# Tuning a minibinder against a bacterial DUF1642 protein

The target was a bacterial DUF1642 domain-containing protein.

Target sequence: MALDFKYVRIQGKELARNTMHAKGVFSMCWQLIQNDVMDEEDSDLYKEIDSWFAEVLPFPPQCKRQESVVCWFKTENSDEMMKMIRPALWLLERYNHPYYVVYTNTPGEIVYEDQYQIVAKADGYLQIDDLQESWSPEDE

Starting binder sequence: MTPEERRRRIRSALVRALLRQGRLTPEAIDVIMRVARELAENPGAGADMSVEELVRAYDEARARQ

Predicted starting complex, target first:
Amino acid sequence: MALDFKYVRIQGKELARNTMHAKGVFSMCWQLIQNDVMDEEDSDLYKEIDSWFAEVLPFPPQCKRQESVVCWFKTENSDEMMKMIRPALWLLERYNHPYYVVYTNTPGEIVYEDQYQIVAKADGYLQIDDLQESWSPEDE
Amino acid sequence: MTPEERRRRIRSALVRALLRQGRLTPEAIDVIMRVARELAENPGAGADMSVEELVRAYDEARARQ
């Protein structure tokens, strides 16, 4: 069950630049926008979703400047975040971009933590303890 | 159109409509998913509904909560 795992992350297949871990959901959506794959109406929708997260989550940007770190939501406190991210996942599906909802109890060295999230060092491959949901074009 | 394709269209239309009205919240997502599921399962629903009709269905579903 997903409730047996402390941390959840939504990621894809492509590695984040200069790392051994897959890109997270926010990076994947921004990549589609930056590469002009996403039309203007969809891009505007994503930007509003992103703005909601920016208002709700504390933002310690110094931790995100480290290229070898990953962010996880805390499963126990992330219900609203997991609901609000749904439109972004639907955009990924619309643009045929796969995603995986993965869980762990073993995130590595935590360098930042708040009520909703952690940032952990990712010096190698992530330890993923469970995969509860995924989407890819082959599933259609 | 399959029920799944109908469901996806309804939820997309509702997300966009509620966003334009400044009403897109985590709670709205739950209602959108329920409305899209229910309408997609009914014959003739969803594909022929205007944005105004979809928002009205949403408002009725939200009131039942």
């Amino acid at each position: 069950m997903a409730l047996d795992f402390k941390y959840v992350r939504i990621q894809g297949k492509e590695l984040a630049r200069n790392t051994m871990h897959a890109k997270g959901v926010f990076s994947m959506c921004w990549q589609l926008i930056q590469n002009d794959v996403m039309d203007e109406e969809d891009s505007d929708l994503y930007k509003e979703i992103d703005s909601w997260f920016a208002e709700v989550l504390p933002f310690p940007p110094q931790c995100k400047r480290q290229e070898s770190v990953v962010c996880w939501f805390k499963t126990e406190n992330s219900d609203e975040m997991m609901k609000m991210i749904r439109p972004a996942l639907w955009l990924l599906e619309r643009y045929n971009h796969p995603y995986y909802v993965v869980y762990t109890n073993t995130p590595g060295e935590i360098v930042y933590e708040d009520q909703y999230q952690i940032v952990a060092k990712a010096d190698g491959y992530l330890q993923i303890d469970d995969l509860q949901e995924s989407w890819s074009p082959e599933d259609e | 159109m399959t029920p799944e394709e109908r469901r996806r269209r309804i939820r997309s239309a509702l997300v966009r409509a509620l966003l334009r009205q400044g009403r897109l919240t985590p709670e709205a997502i739950d209602v959108i998913m329920r409305v899209a599921r229910e309408l997609a399962e009914n014959p003739g629903a969803g594909a022929d509904m205007s944005v105004e009709e979809l928002v009205r269905a949403y408002d009725e579903a939200r009131a039942r909560q």

Every structure and every effect on binding described here was predicted by computation, not measured.

## 1. Arg16Asp + Leu19Glu + Pro26Gln

In the binder's first helix, Arg16 formed salt bridges with target Glu41 and Asp42, and Leu19 lay against target Leu45 and Glu48. In its second helix, Pro26 nestled among target Trp52, Glu80, Lys83 and Met84.

Predicted affinity fell sharply, and the starting design remained the parent sequence, the basis for further mutations. No reliable bound structure emerged. The new carboxylates may have been repelled by the acidic target surface, though their effect could not be separated from that of Gln26.

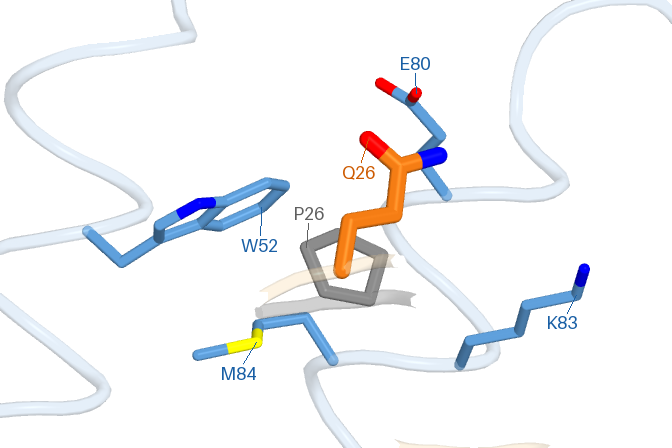
Pro26Gln laid onto the parent's pose near target Trp52, Glu80, Lys83 and Met84, with the old side chain gray, the new one orange and target residues blue. The close-ups each come from a single predicted structure, whose polar contacts are dashed; the text counts only contacts that most of the models share.

## 2. Arg11Asn + Pro26His

Binder Arg11 rested on target Trp90 and paired with Glu93, while binder Pro26 occupied the patch around target Trp52 and Met84.

This candidate was predicted to bind far more weakly and was dropped. Its placement was uncertain, but asparagine lacks arginine's reach and charge, and histidine may have fitted poorly in place of a compact proline.

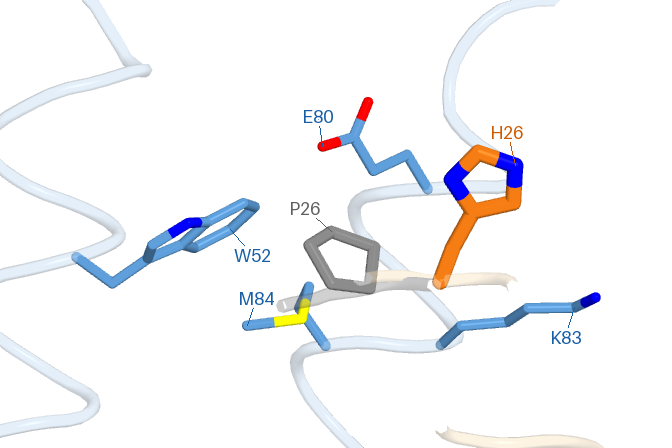
Pro26His beside target Trp52, Glu80, Lys83 and Met84.

## 3. Ile29Lys

Ile29, in the binder's second helix, touched target Lys83, Arg86 and Pro87.

The mutation was predicted to be strongly deleterious and was not kept. No dependable complex was obtained. Lysine probably replaced a nonpolar contact with a positive charge beside two basic target residues.

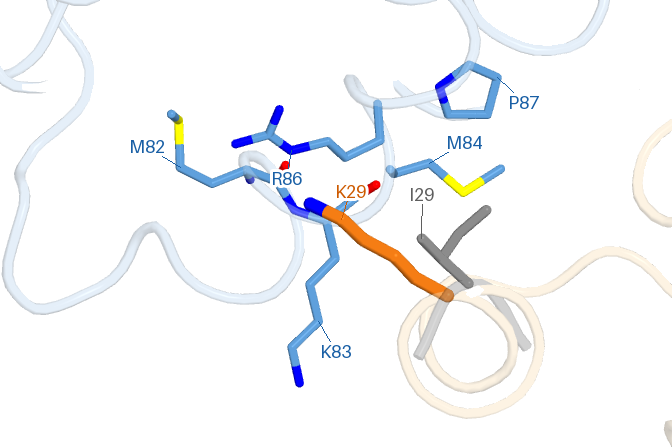
Ile29Lys laid onto the parent's pose, with target Met82, Lys83, Met84, Arg86 and Pro87.

## 4. Ala13Arg + Met33Glu

Ala13, in the binder's first helix, had no lasting contact with the target. Met33, in the second, leaned on target Trp90.

Predicted binding was improved, and both mutations entered the parent sequence. Arg13 found no regular partner, whereas Glu33 kept the contact with target Trp90 and added a hydrogen bond to it. Binder Ile29 now reached that ring too. A carboxylate can accept a hydrogen bond from the indole NH, a plausible source of the gain, although neither mutation was tested alone.

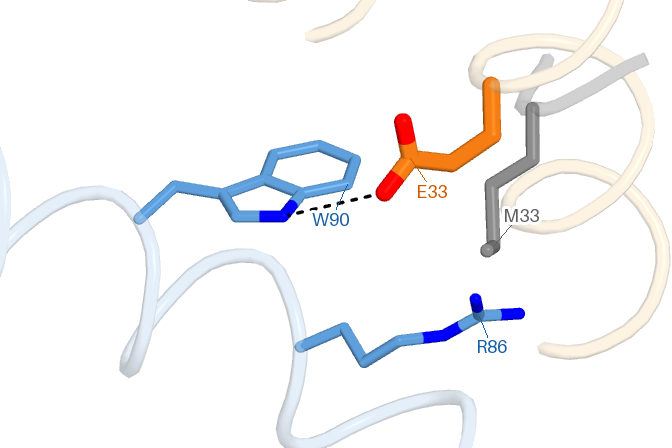
Met33Glu with target Arg86 and Trp90.

## 5. Arg16Tyr + Leu24Ile + Ile29Tyr

Binder Arg16 paired with target Glu41 and Asp42, Leu24 in the binder's loop touched target Met84, and binder Ile29 met target Lys83, Arg86, Pro87 and Trp90.

Predicted affinity fell steeply, so the parent sequence stood. The candidate could not be placed with confidence. Losing the charge at position 16 and crowding position 29 with an aromatic ring were both possible causes.

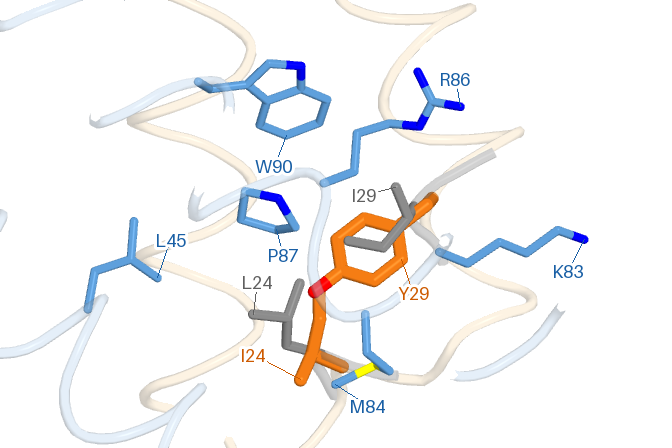
Ile29Tyr and Leu24Ile among target Leu45, Lys83, Met84, Arg86, Pro87 and Trp90.

## 6. Ser12Glu

Ser12, in the binder's first helix, only grazed target Arg94.

Predicted affinity rose, and the mutation was carried forward. Glu12 lay along target Arg94 and formed a salt bridge with it. In this pose, the added length and negative charge apparently turned a marginal contact into a useful one.

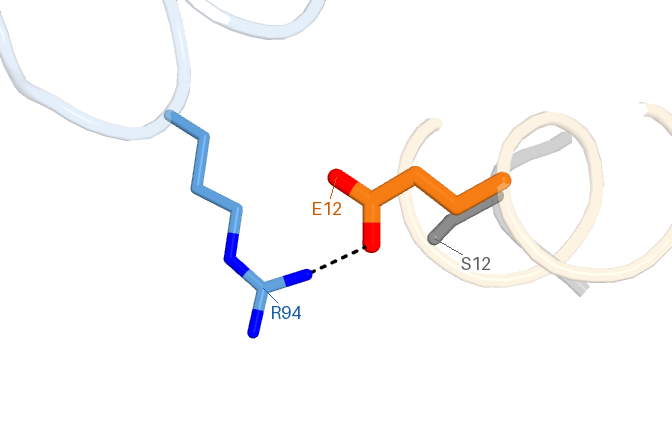
Ser12Glu next to target Arg94.

## 7. Ile29Val + Val31Ile

Binder Ile29 sat against target Lys83, Arg86, Pro87 and Trp90. Val31, on the same binder helix, had no persistent target contact.

The pair was predicted to be beneficial and joined the parent sequence. Val29 kept the same neighbours, and Ile31 stayed out of the interface. The smaller valine may have fitted more comfortably, but the contacts did not explain the gain.

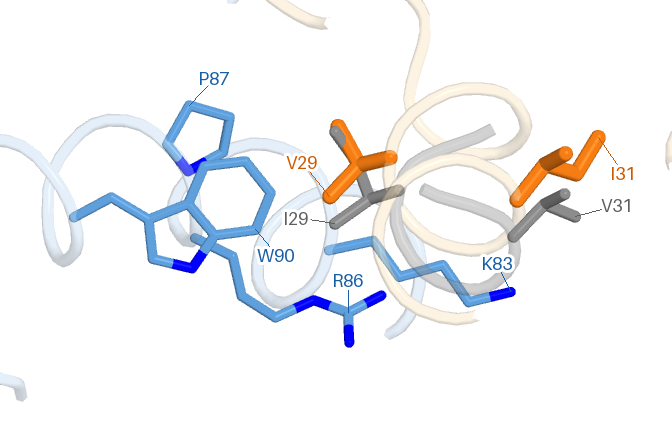
Ile29Val and Val31Ile with target Lys83, Arg86, Pro87 and Trp90.

## 8. Arg11Trp + Glu33Gln

Binder Arg11 and Glu33 both touched target Trp90, and the arginine also bridged to target Glu93.

Predicted binding was greatly reduced, and the candidate was set aside. Trp11 contacted target Arg86, Pro87 and Trp90 but lost the salt bridge, while Gln33 merely brushed target Arg86. Binder Val15 and Val29 lost contact with target Trp90, although binder Glu12 gained it. The bulky indole may have disrupted the existing packing.

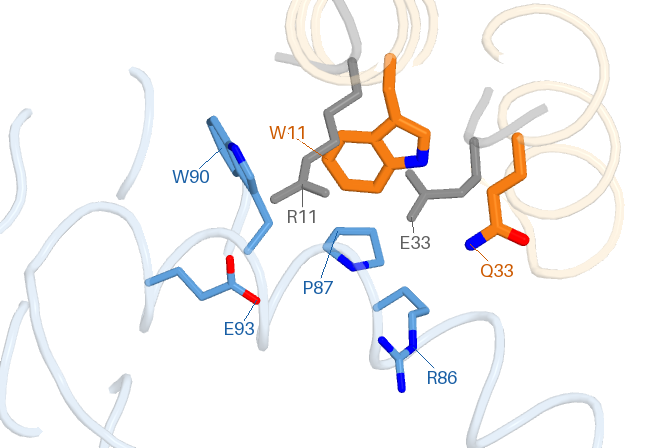
Arg11Trp and Glu33Gln near target Arg86, Pro87, Trp90 and Glu93.

## 9. Val29Asn + Glu33Lys

Binder Val29 fitted against target Lys83, Arg86, Pro87 and Trp90, sharing the tryptophan with binder Glu33.

The candidate was predicted to bind much more weakly and was discarded. Its bound arrangement was unresolved. Asparagine probably suited the nonpolar contact poorly, and lysine may have been repelled by target Arg86.

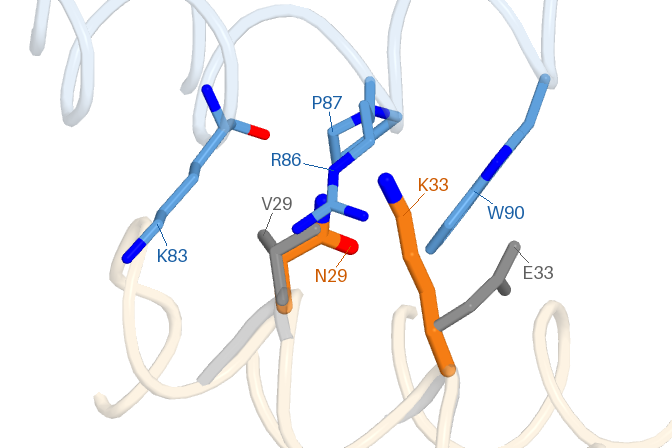
Val29Asn and Glu33Lys laid onto the parent's pose, with target Lys83, Arg86, Pro87 and Trp90.

## 10. Glu12Gly + Val15Ser + Pro26Val

Binder Glu12 paired with target Arg94, and binder Val15 touched target Leu45, Pro87 and Trp90. Binder Pro26 met target Trp52, Glu80, Lys83 and Met84.

Together the mutations were predicted to be highly deleterious, and none was retained. Val26 preserved the proline's contacts, but Gly12 lost the salt bridge and Ser15 only skimmed target Leu45 and Trp90. Lost hydrophobic packing and glycine's tendency to loosen helices may both have contributed.

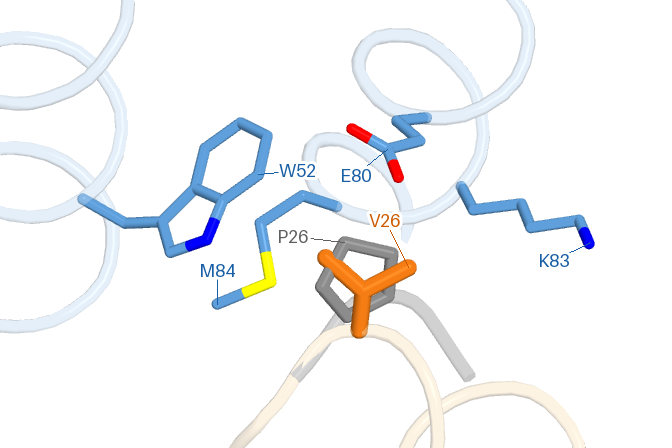
Pro26Val with target Trp52, Glu80, Lys83 and Met84.

## 11. Arg11Phe + Arg16His + Leu19Ile

Along the binder's first helix, Arg11 bridged to target Glu93, Arg16 bridged to target Glu41 and Asp42, and Leu19 touched target Leu45 and Glu48.

Predicted affinity fell far below that of the parent sequence, which was kept. There was no trustworthy pose to inspect, but removing both arginines likely weakened the charge match with the target.

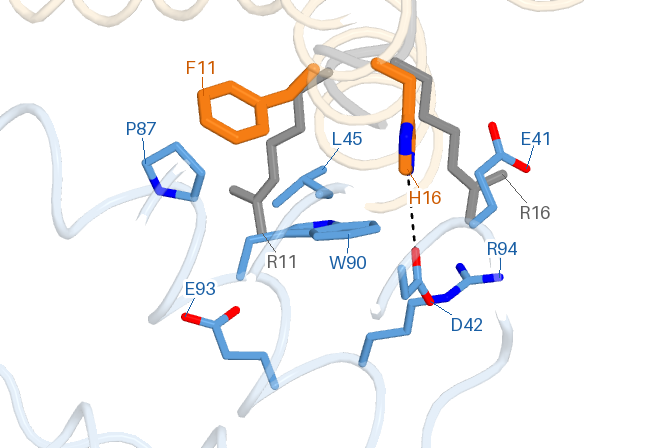
Arg16His and Arg11Phe with target Glu41, Asp42, Leu45, Pro87, Trp90, Glu93 and Arg94.

## 12. Leu19Tyr + Glu33Arg

Binder Leu19 lay on target Leu45 and Glu48, and binder Glu33 on target Trp90.

Predicted binding was sharply reduced, leaving the parent sequence in place. Tyr19 additionally reached target Glu41 and Asp44, hydrogen bonding to the latter's backbone, and binder Arg16 gained a salt bridge to target Asp39. However, Arg33 sat near the like charge of target Arg86, and binder Leu24 left target Met84. These costs may have outweighed the added contacts.

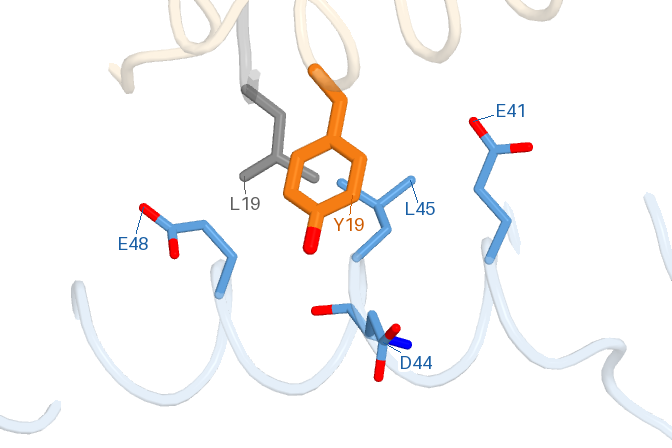
Leu19Tyr against target Glu41, Asp44, Leu45 and Glu48.

## 13. Leu24Phe

From the binder's loop, Leu24 contacted target Met84.

On this parent sequence, the mutation was predicted to be strongly deleterious and was not adopted. Phe24 lay against target Trp52 and Pro87, with a backbone hydrogen bond to Trp52. Binder Val15 and Leu19 lost target Leu45, binder Arg20 lost a salt bridge to target Glu41, and binder Arg11 came near target Arg86. In this setting, the larger ring seemed to fit at the first helix's expense.

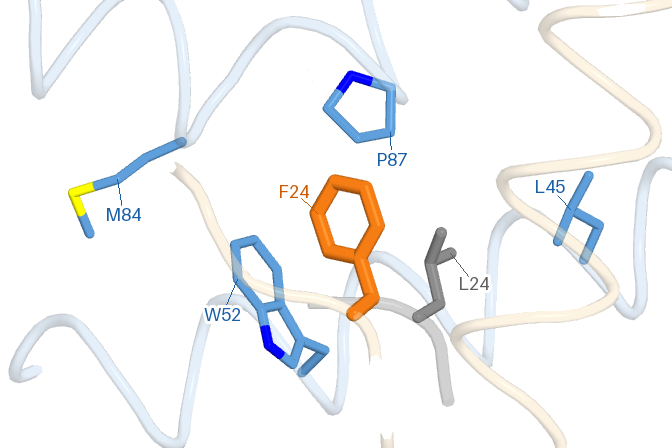
Leu24Phe with target Leu45, Trp52, Met84 and Pro87.

## 14. Pro26Leu + Asp30Ser

Binder Pro26 sat among target Trp52, Glu80, Lys83 and Met84. A helical turn later, binder Asp30 formed a salt bridge with that lysine.

This candidate was predicted to bind far more weakly and went no further. Its position on the target was unclear. Serine could not maintain the ion pair, and leucine may have altered the fit at the start of the helix.

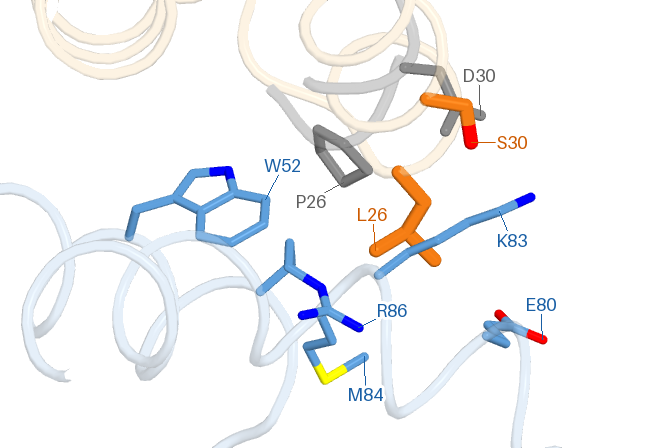
Pro26Leu and Asp30Ser near target Trp52, Glu80, Lys83, Met84 and Arg86.

## 15. Val15Tyr + Glu27Asp

Binder Val15 was tucked against target Leu45, Pro87 and Trp90, while binder Glu27 had no stable target partner.

Predicted affinity fell markedly, and neither mutation was kept. Tyr15 touched the same residues as valine, and Asp27 scarcely reached target Lys83. Binder Val29 and Ile32 lost target Trp90, and binder Arg11 lost its bridge to target Glu93, suggesting that tyrosine wedged the surfaces apart.

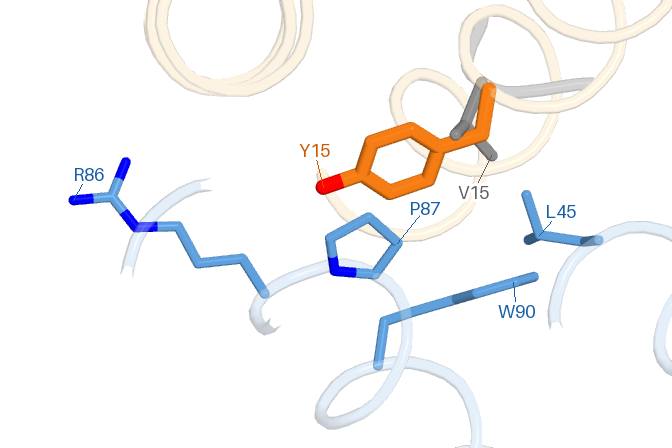
Val15Tyr with target Leu45, Arg86, Pro87 and Trp90.

## 16. Glu12Asp + Glu27Met + Glu33Asp

On the binder, Glu12 paired with target Arg94, Glu27 had no regular contact, and Glu33 rested on target Trp90.

Predicted binding was reduced, so the parent sequence was retained. Asp12 kept the salt bridge, Asp33 still touched the tryptophan, and Met27 remained unengaged. The shorter acids may have had poorer geometry or destabilized their helices, but the contacts offered no explanation.

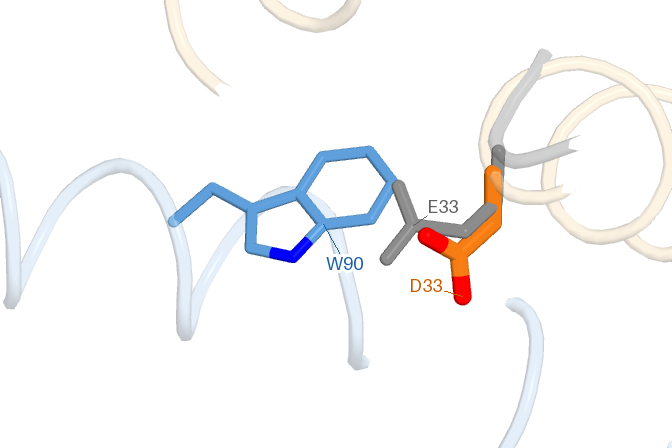
Glu33Asp beside target Trp90.

## 17. Arg20Ile + Glu33Asp

Arg20, in the binder's first helix, formed a salt bridge with target Glu41, and binder Glu33 contacted target Trp90.

The combination was predicted to be severely deleterious and was dropped. Ile20 made no lasting contact, while Asp33 kept the tryptophan and gained a bridge to target Arg86. Candidate 16 shared Glu33Asp and suffered less, which pointed to the loss of Arg20 without isolating it.

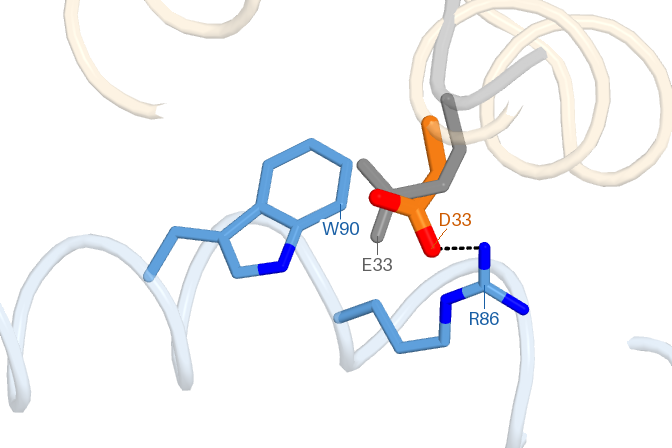
Glu33Asp with target Arg86 and Trp90.

## 18. Arg8His + Glu12Ser + Leu24Phe

Binder Arg8, originally paired with target Glu140, had no consistent contact in the parent sequence. Binder Glu12 bridged to target Arg94, and binder Leu24 touched target Met84.

The candidate was predicted to bind more tightly, and all three mutations were kept. The binder shifted on the target. His8 hydrogen bonded to target Asp42 and lay against Arg94, Ser12 brushed target Leu45, and Phe24 settled among target Ile49, Trp52 and Met84. Binder Glu5 took over the salt bridge to target Arg94, binder Arg16 moved from target Glu41 and Asp42 to Leu45 and Glu48, and binder Arg11 released target Glu93.

Leu24Phe alone had been unfavorable, and Ser12 had earlier been inferior to glutamate. The shifted pose probably accommodated the ring and made Glu12 dispensable, so the gain could be assigned only to the combination.

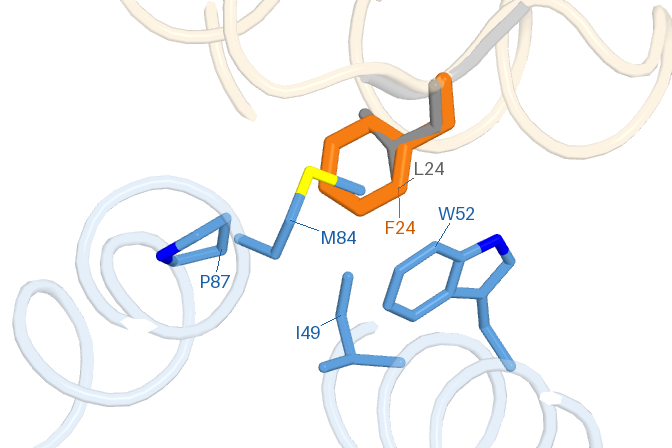
Leu24Phe with target Ile49, Trp52, Met84 and Pro87, the old binder laid onto the new pose.

## What the predictions favored

Candidate 18 was the best design overall and was predicted to bind far more tightly than the start. It carried Arg8His + Ala13Arg + Leu24Phe + Ile29Val + Val31Ile + Met33Glu, with position 12 back at serine.

Final binder sequence: MTPEERRHRIRSRLVRALLRQGRFTPEAVDIIERVARELAENPGAGADMSVEELVRAYDEARARQ

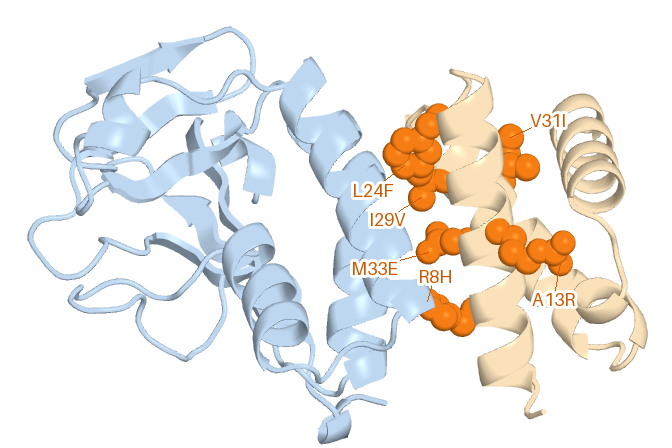
The final complex, with the target pale blue, the binder pale orange and side chains that differ from the start as orange spheres.

The predictions favored compact nonpolar binder residues at the center of the interface: Val15 against target Leu45 and Trp90, and Pro26 and Val29 around target Lys83 and Met84. Binder Leu19 and Phe24 covered target Trp52, though phenylalanine was favored only alongside His8 and Ser12.

Around this center, they favored complementary polar groups. Binder Arg16 and Arg20 faced the target's acidic helix, ending up paired with Glu48. Binder Asp30 and Glu33 met the basic patch at target Lys83 and Arg86, while binder Glu33 and Arg11 both lay on target Trp90. Target Arg94 took an acidic partner from binder position 12 or 5, depending on the pose, and binder His8 hydrogen bonded to target Asp42.

The predictions argued against bulky or polar residues at binder positions 15 and 29, positive charge at 29 or 33, and replacing Pro26, Asp30 or the arginines at 11, 16 and 20. Apart from Ile29Lys, these warnings came from combined mutations, so each is less certain on its own.